Reading a nanobody's interface with GrlR, round by round

The nanobody in this run covers a patch of strands and an adjoining loop on GrlR, a negative regulator of type III secretion from Rhizomicrobium palustre. Part of that surface is greasy, and part is polar and rich in glutamate.

Target sequence (possibly one domain of the protein): MRDGLYRSWFKGPFAQGSSAIILLDGKAASSDPGHSYIGSFTDVDGHLHAEVQAKRHTGLRFPGAVADLDEFTIICDGPSTQESATLKGFIPEVPGVALEIRLSWVDEV

Starting nanobody: QVQLQESGGGLVQAGDSLRLSCAASGRTSDLIFMGWFRQAPGKEREFVAGITWSTGSTHYADFVKGRFTISRDNVKNTVYLQMNSLKPEDTAVYYCAAFFPGGSSTWGIPPVYWGQGTQVTVSS

Backbone model:
């Protein structure tokens, strides 16, 4: 995976959506209205592994087993190219949650 | 197909230390994450600490950072939780959990195997 700005699409059990993610020097960063997402990734032989910590940054609480948490972890893996990845993820703090995440490179940062 | 054997719980005084261990046996080659949860009376089960098995990266709940340390023996498929500076609030049943890859028929949800739990009681 090249460094840069990525479009992400995600699908979970309760919602799907899109956001922007920055991948830079083995670090991943994103934000949505409820949480910041800061973590690391490795990409070896077309396989991306990422570990991301989510931390609530707002006083507003959103209902849901994941969205109401102050902090949680996303661990995800999948095939990658230079400019894309398709990942399966889970949240160990909430067993039984799985995510699908797709990344597409947009631009340099 | 996976069995978890926990040990190391007990009754201790505030400020004491305990070390929990959990060994996974059976079909363990696809293990992806292993760690500890706890459940106090009248409360929901909550995450304590865990290790991503492929990387060895450690993860901690905020309430235990600096006091608890998770480690592993990769050959024995065993995790350890070193619990220092124990407080009465740490009193709970501690459960070991082992996560495995989800299949397409489960929507990719990782199956989780649980230990029977080990009681930790911290008196003041």
């Amino acid at each position: 995976m090249r460094d840069g700005l990525y479009r992400s699409w995600f699908k979970g059990p309760f919602a799907q959506g899109s956001s922007a993610i920055i991948l830079l020097d083995g670090k991943a960063a994103s934000s949505d209205p409820g949480h910041s997402y800061i973590g690391s990734f490795t990409d070896v032989d077309g396989h991306l592994h990422a570990e991301v910590q989510a931390k609530r940054h707002t006083g507003l609480r959103f209902p849901g087993a994941v969205a109401d948490l102050d902090e949680f972890t996303i661990i995800c893996d999948g095939p990658s190219t230079q400019e894309s990845a398709t990942l399966k993820g889970f949240i160990p703090e909430v067993p039984g949650v799985a995510l699908e995440i797709r990344l597409s490179w947009v631009d340099e940062v | 197909q996976v069995q978890l054997q926990e040990s190391g719980g007990g009754l201790v005084q505030a400020g004491d230390s305990l070390r929990l261990s959990c060994a996974a046996s059976g079909r363990t080659s696809d293990l992806i994450f292993m760690g500890w949860f706890r459940q106090a009376p009248g409360k929901e089960r909550e995450f304590v600490a865990g290790i991503t098995w492929s990387t060895g990266s450690t993860h901690y709940a905020d309430f235990v950072k600096g006091r608890f340390t998770i480690s592993r023996d990769n050959v024995k498929n065993t995790v350890y939780l070193q619990m220092n500076s124990l407080k009465p609030e740490d009193t709970a049943v501690y459960y070991c959990a082992a996560f495995f890859p989800g299949g397409s028929s489960t929507w990719g949800i990782p199956p989780v195997y649980w230990g029977q739990g080990t009681q930790v009681t911290v008196s003041s």

Numbering runs sequentially along each chain, without an antibody scheme. The target's I75, F90, P92 and P95 supply nonpolar surface, mainly to CDR1 and CDR3, while its H49, E51 and Q53 face CDR2. All structures here are models, and every effect on binding is computed rather than measured. A script picks the substitutions, always in the nanobody, and each variant is compared with the current lead, initially the starting design.

Round 1. Problem: What do T52V in CDR2 and G103D in CDR3 do? Solution: The prediction is essentially unchanged, and the starting design remains the lead. Valine keeps threonine's shape but lacks its hydroxyl, so position 52 loses its hydrogen bond to the target's E51, still packs against it, and now reaches I75. The new aspartate only grazes the target's K88, and the binder's P110 moves from F90 to A98. Gains and losses may simply cancel.

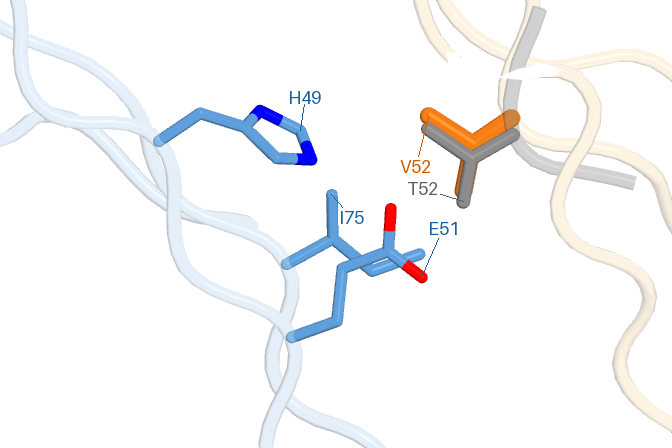
T52V near the target's H49, E51 and I75, with the old side chain gray, the new one orange and target residues blue. Here and below, any dashes link polar atoms that lie close in one sampled model; the text counts only contacts that most of the models share.

Round 2. Problem: How does S57R in CDR2 fare alongside F99E in CDR3? Solution: The variant ranks far lower, with no reliable model of the complex. In the lead, S57 just brushes the target's E51, while F99 lies against F90, P92 and P95. Putting a charge on that nonpolar surface is plausibly costly, though the arginine may share the blame.

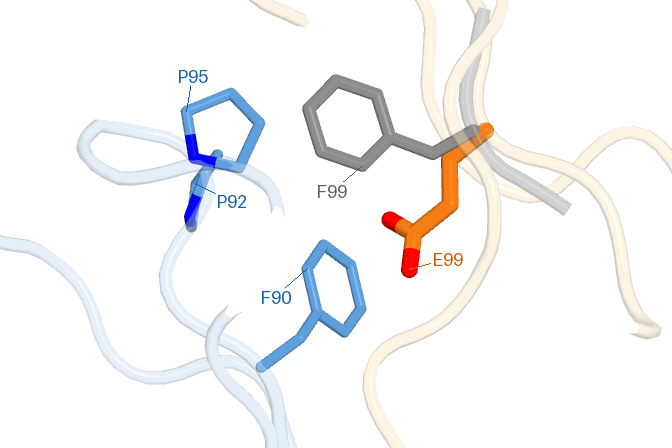
F99E laid onto the lead's pose, by the target's F90, P92 and P95.

Round 3. Problem: What about S57H with G108M in CDR3? Solution: The predicted effect is strongly negative, and the nanobody cannot be placed with confidence. Both original residues are small and marginal, S57 beside the target's E51 and G108 beside A98. Those faint contacts do not explain the drop, although losing glycine's flexibility could alter CDR3.

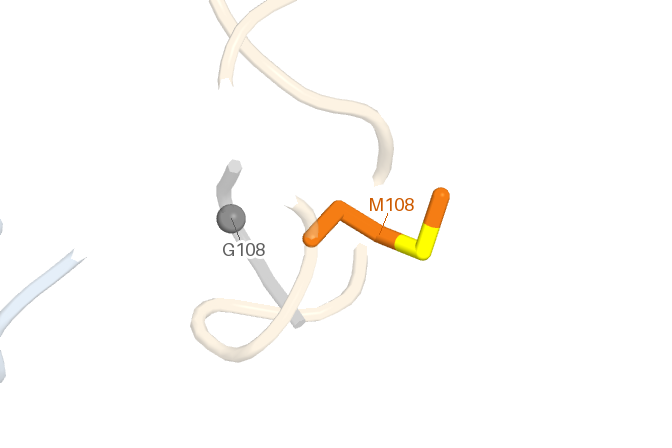
G108M laid onto the lead's pose, with no target residue close enough to draw.

Round 4. Problem: Does CDR2 accept T52E and S57Q together? Solution: This pair comes out far behind in the prediction, without a trustworthy pose. T52 both hydrogen-bonds to and packs against the target's E51. A glutamate there would replace a hydrogen-bond donor with a like charge, so repulsion is a reasonable guess, but the glutamine's part is unknown.

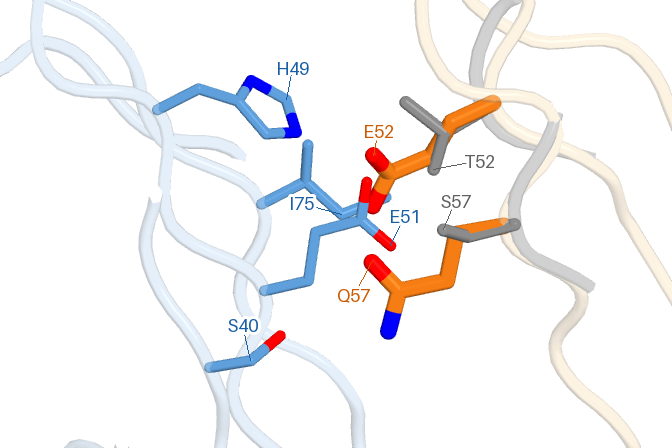
T52E and S57Q on the lead's pose, near the target's H49, E51 and I75.

Round 5. Problem: What follows from F33L in CDR1 and T55Q in CDR2? Solution: The design ranks much lower, and its binding mode is uncertain. F33 spans the target's I75, F90 and P92, while T55 rests on H49 and hydrogen-bonds to E51. Leucine gives up the flat ring and glutamine moves the polar group farther out, so either could spoil the fit.

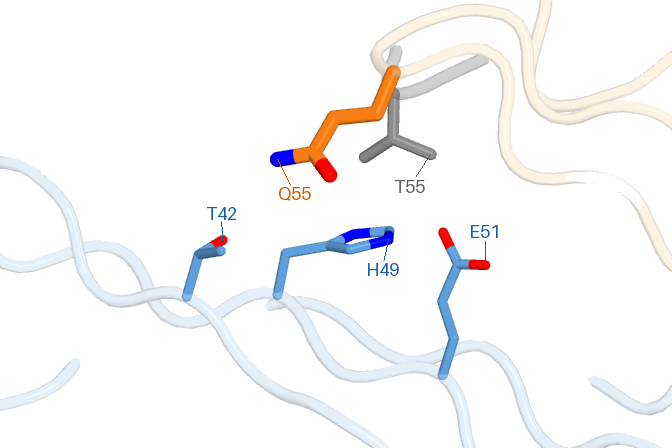
T55Q on the lead's pose, beside the target's T42, H49 and E51.

Round 6. Problem: How do F33W and S57N compare with the lead? Solution: They fall far behind in the prediction, yielding no dependable complex. Tryptophan is still aromatic, but its double ring may not fit where F33 meets the target's I75, F90 and P92. Asparagine also enlarges position 57 beside E51, so the cause stays open.

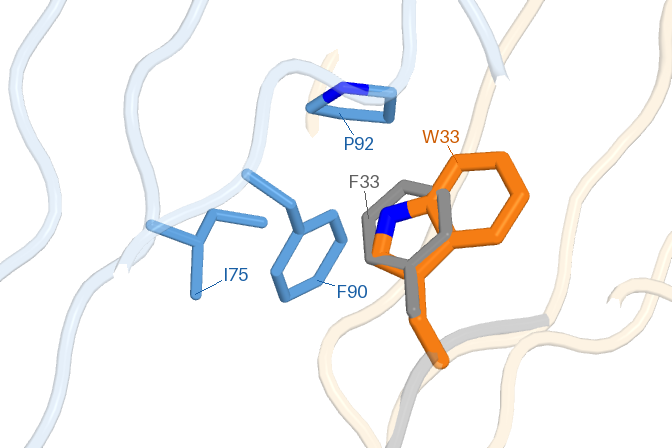
F33W on the lead's pose, with the target's I75, F90 and P92.

Round 7. Problem: What happens when S57H is paired with F99Y? Solution: The variant ranks lower. H57 hydrogen-bonds to and packs against the target's E51, which serine only skimmed. Y99 keeps F90 and P92, loses P95, and donates a hydrogen bond to the P92 backbone. Meanwhile the binder's H59 loses its packing on the target's T73, perhaps a sign of crowding in CDR2. New hydrogen bonds evidently do not guarantee a better prediction.

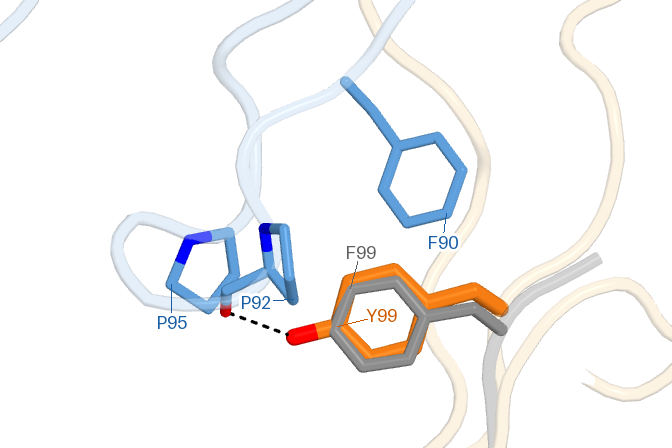
F99Y beside the target's F90, P92 and P95.

Round 8. Problem: Where do T52I and S54G, both in CDR2, leave the design? Solution: It lands far behind in the prediction, with no convincing placement. Isoleucine removes T52's hydrogen bond to the target's E51, but so did valine in round 1 without a net penalty. Its extra bulk may matter, or glycine may loosen the loop where S54 lightly touches the target's H49.

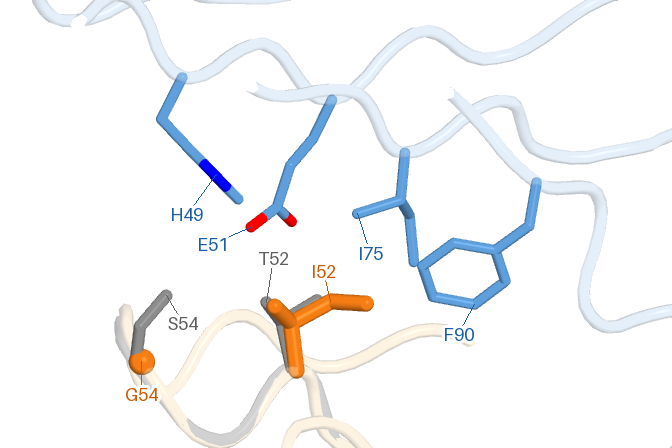
T52I and S54G on the lead's pose, near the target's H49, E51, I75 and F90.

Round 9. Problem: What is the effect of I32Y and F33I in CDR1? Solution: The predicted effect is sharply negative, and no firm pose emerges. In the lead, both residues press on the target's F90, and F33 also covers I75 and P92. Moving the aromatic ring one position along probably fails to reproduce that shape, even though the pair stays largely hydrophobic.

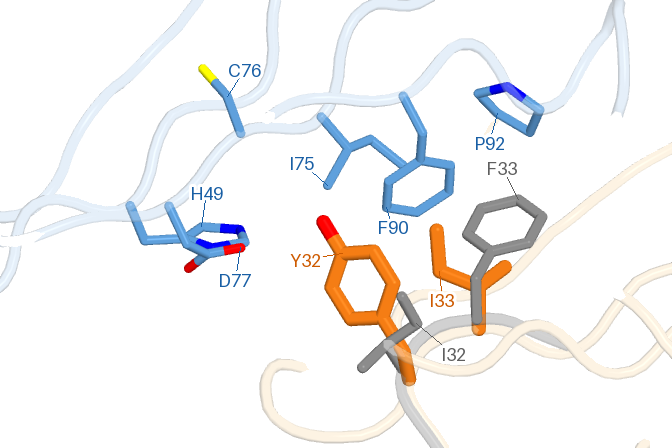
I32Y and F33I on the lead's pose, near the target's I75, F90 and P92.

Round 10. Problem: How does F99Y do with G102P, also in CDR3? Solution: The pair comes out ahead in the prediction and becomes the current lead. Y99 again packs on the target's F90 and P92, trading P95 contact for a hydrogen bond to the P92 backbone. The framework's F37 gains packing on the target's E93. Position 102 has no persistent contact before or after, so proline may act by stiffening the loop. Since F99Y also appeared in round 7, its partner seems to matter, and neither substitution earns sole credit.

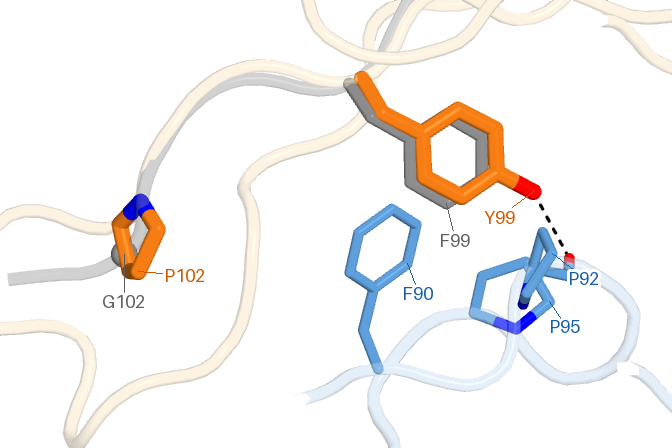
F99Y and G102P, with the target's F90, P92 and P95.

Round 11. Problem: What do T55E and Y99R make of the new lead? Solution: The result ranks far lower and lacks a credible pose. Glutamate puts a negative charge where T55 hydrogen-bonds to the target's acidic E51. Arginine puts a flexible, charged chain where Y99's ring meets F90 and P92. Both look like chemical mismatches.

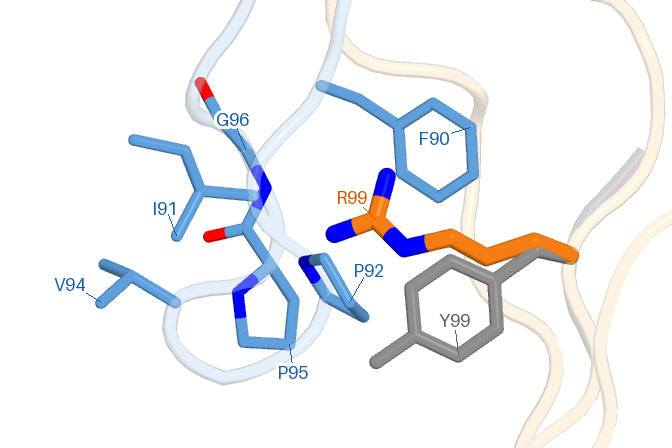
Y99R on the lead's pose, near the target's F90, P92 and P95.

Round 12. Problem: What if Y99F is combined with its neighbor F100L? Solution: The predicted effect is heavily negative, leaving the complex unresolved. Phenylalanine cannot make Y99's hydrogen bond to the target's P92 backbone, yet it served in the starting design. F100 has no lasting target contact, so the contacts fall short of an explanation. Its ring may support CDR3, or phenylalanine at 99 may suit the loop less once P102 is present.

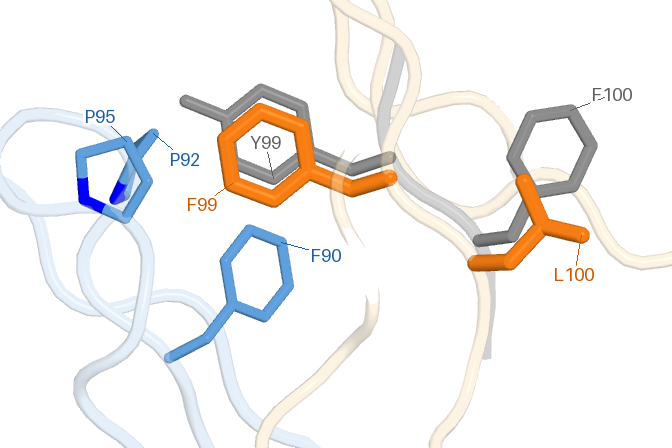
Y99F and F100L, with the target's F90, P92 and P95.

Round 13. Problem: How do P110Y and V112N play out in CDR3? Solution: They come out far behind in the prediction. Y110 retains proline's packing on the target's F90 and adds a backbone-to-backbone hydrogen bond with G96, while N112 loses valine's slight touch on P95. The pose shifts: the binder's F47 gains P92, but F37 leaves E93, T52 stops packing on E51, and Y99 loses its hydrogen bond. The local gain seems to come at the wider interface's expense.

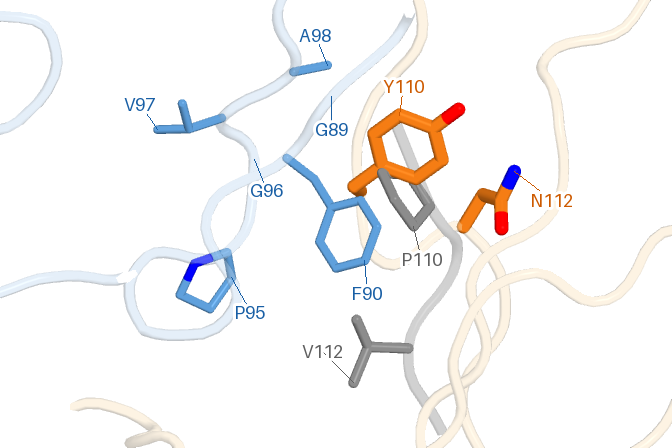
P110Y and V112N near the target's F90, P95, G96 and A98.

Round 14. Problem: What comes of Y99H with P101R? Solution: The variant ranks much lower, and the model cannot settle on a pose. Histidine is smaller and more polar than tyrosine, so it may cover the target's F90 and P92 poorly and miss the P92 backbone. P101 makes no stable target contact, but replacing it could relax the loop.

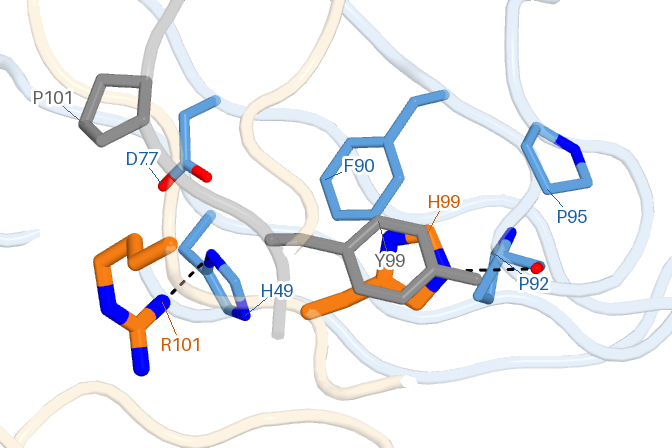
Y99H and P101R, with the target's H49, D77, F90, P92 and P95.

Round 15. Problem: How does the design respond to Y99L and P110H? Solution: It drops far behind in the prediction, with no well-supported complex. Both original residues lean on the target's F90. Leucine lacks the ring and the hydroxyl that Y99 offers to P92, and histidine removes proline's backbone constraint. Either loss could unsettle CDR3.

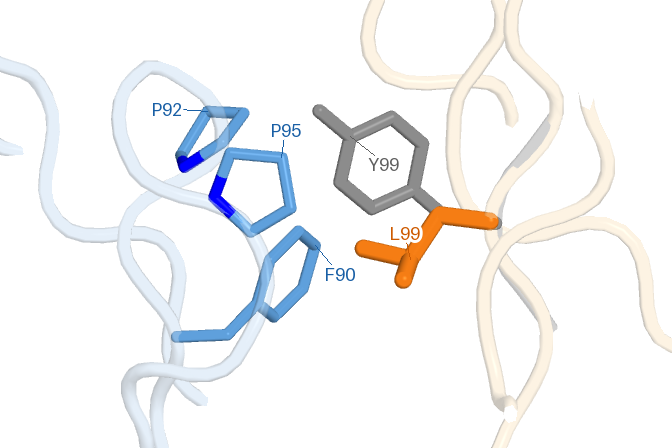
Y99L on the lead's pose, beside the target's F90, P92 and P95.

Round 16. Problem: What do F33Y in CDR1 and I109A in CDR3 bring? Solution: The predicted effect is positive, and both are carried forward. Y33 preserves phenylalanine's packing on the target's I75, F90 and P92. Position 109 stays on G96 but exchanges A98 for V97, suggesting that the smaller alanine nestles differently against the target's loop. Which substitution drives the gain is not isolated.

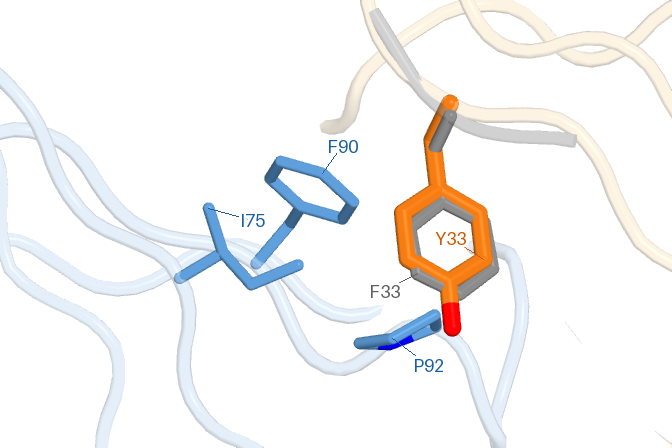
F33Y against the target's I75, F90 and P92.

The best design carries F33Y, F99Y, G102P and I109A. It ranks far higher than the start in the prediction, with a confidently modelled interface.

Final nanobody: QVQLQESGGGLVQAGDSLRLSCAASGRTSDLIYMGWFRQAPGKEREFVAGITWSTGSTHYADFVKGRFTISRDNVKNTVYLQMNSLKPEDTAVYYCAAYFPPGSSTWGAPPVYWGQGTQVTVSS

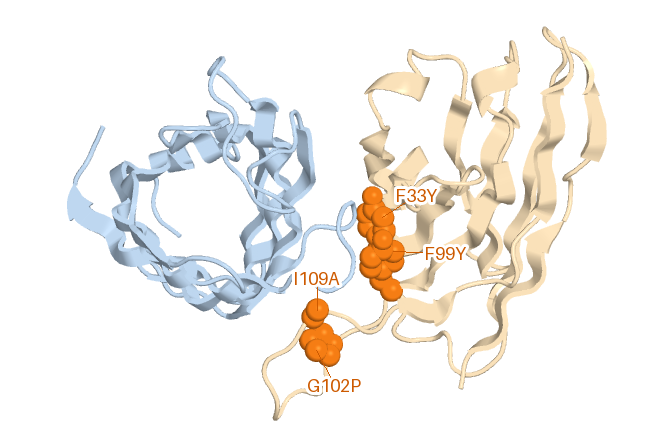
The final complex, target pale blue and binder pale orange, with side chains that differ from the start as orange spheres.

So what does this target want? Since substitutions came in pairs, the preferences are inferences. The predictions favor phenylalanine or tyrosine at binder positions 33 and 99, covering the target's I75, F90 and P92. The best design has tyrosine at both, with Y99 bonding to the P92 backbone. The binder's I32 and P110 add packing on F90, a small A109 sits against G96 and V97, and framework residues F37, W114 and F47 meet P95 and E93. Proline at 102 accompanies an improvement without steadily touching the target.

Around the target's E51, the predictions favor small hydroxyl side chains. T52, T55 and S57 all hydrogen-bond to it in the final model, with H59 nearby on the target's T73, though valine at 52 appears tolerable.

The predictions argue against acids facing E51, larger residues at 57, and charged or aliphatic replacements for the rings at 33 and 99. Variants with tryptophan at 33 or histidine at 99 also rank far lower. So do those replacing F100, P101, G108 or P110, a reason for care even with CDR3 residues that make little or no contact.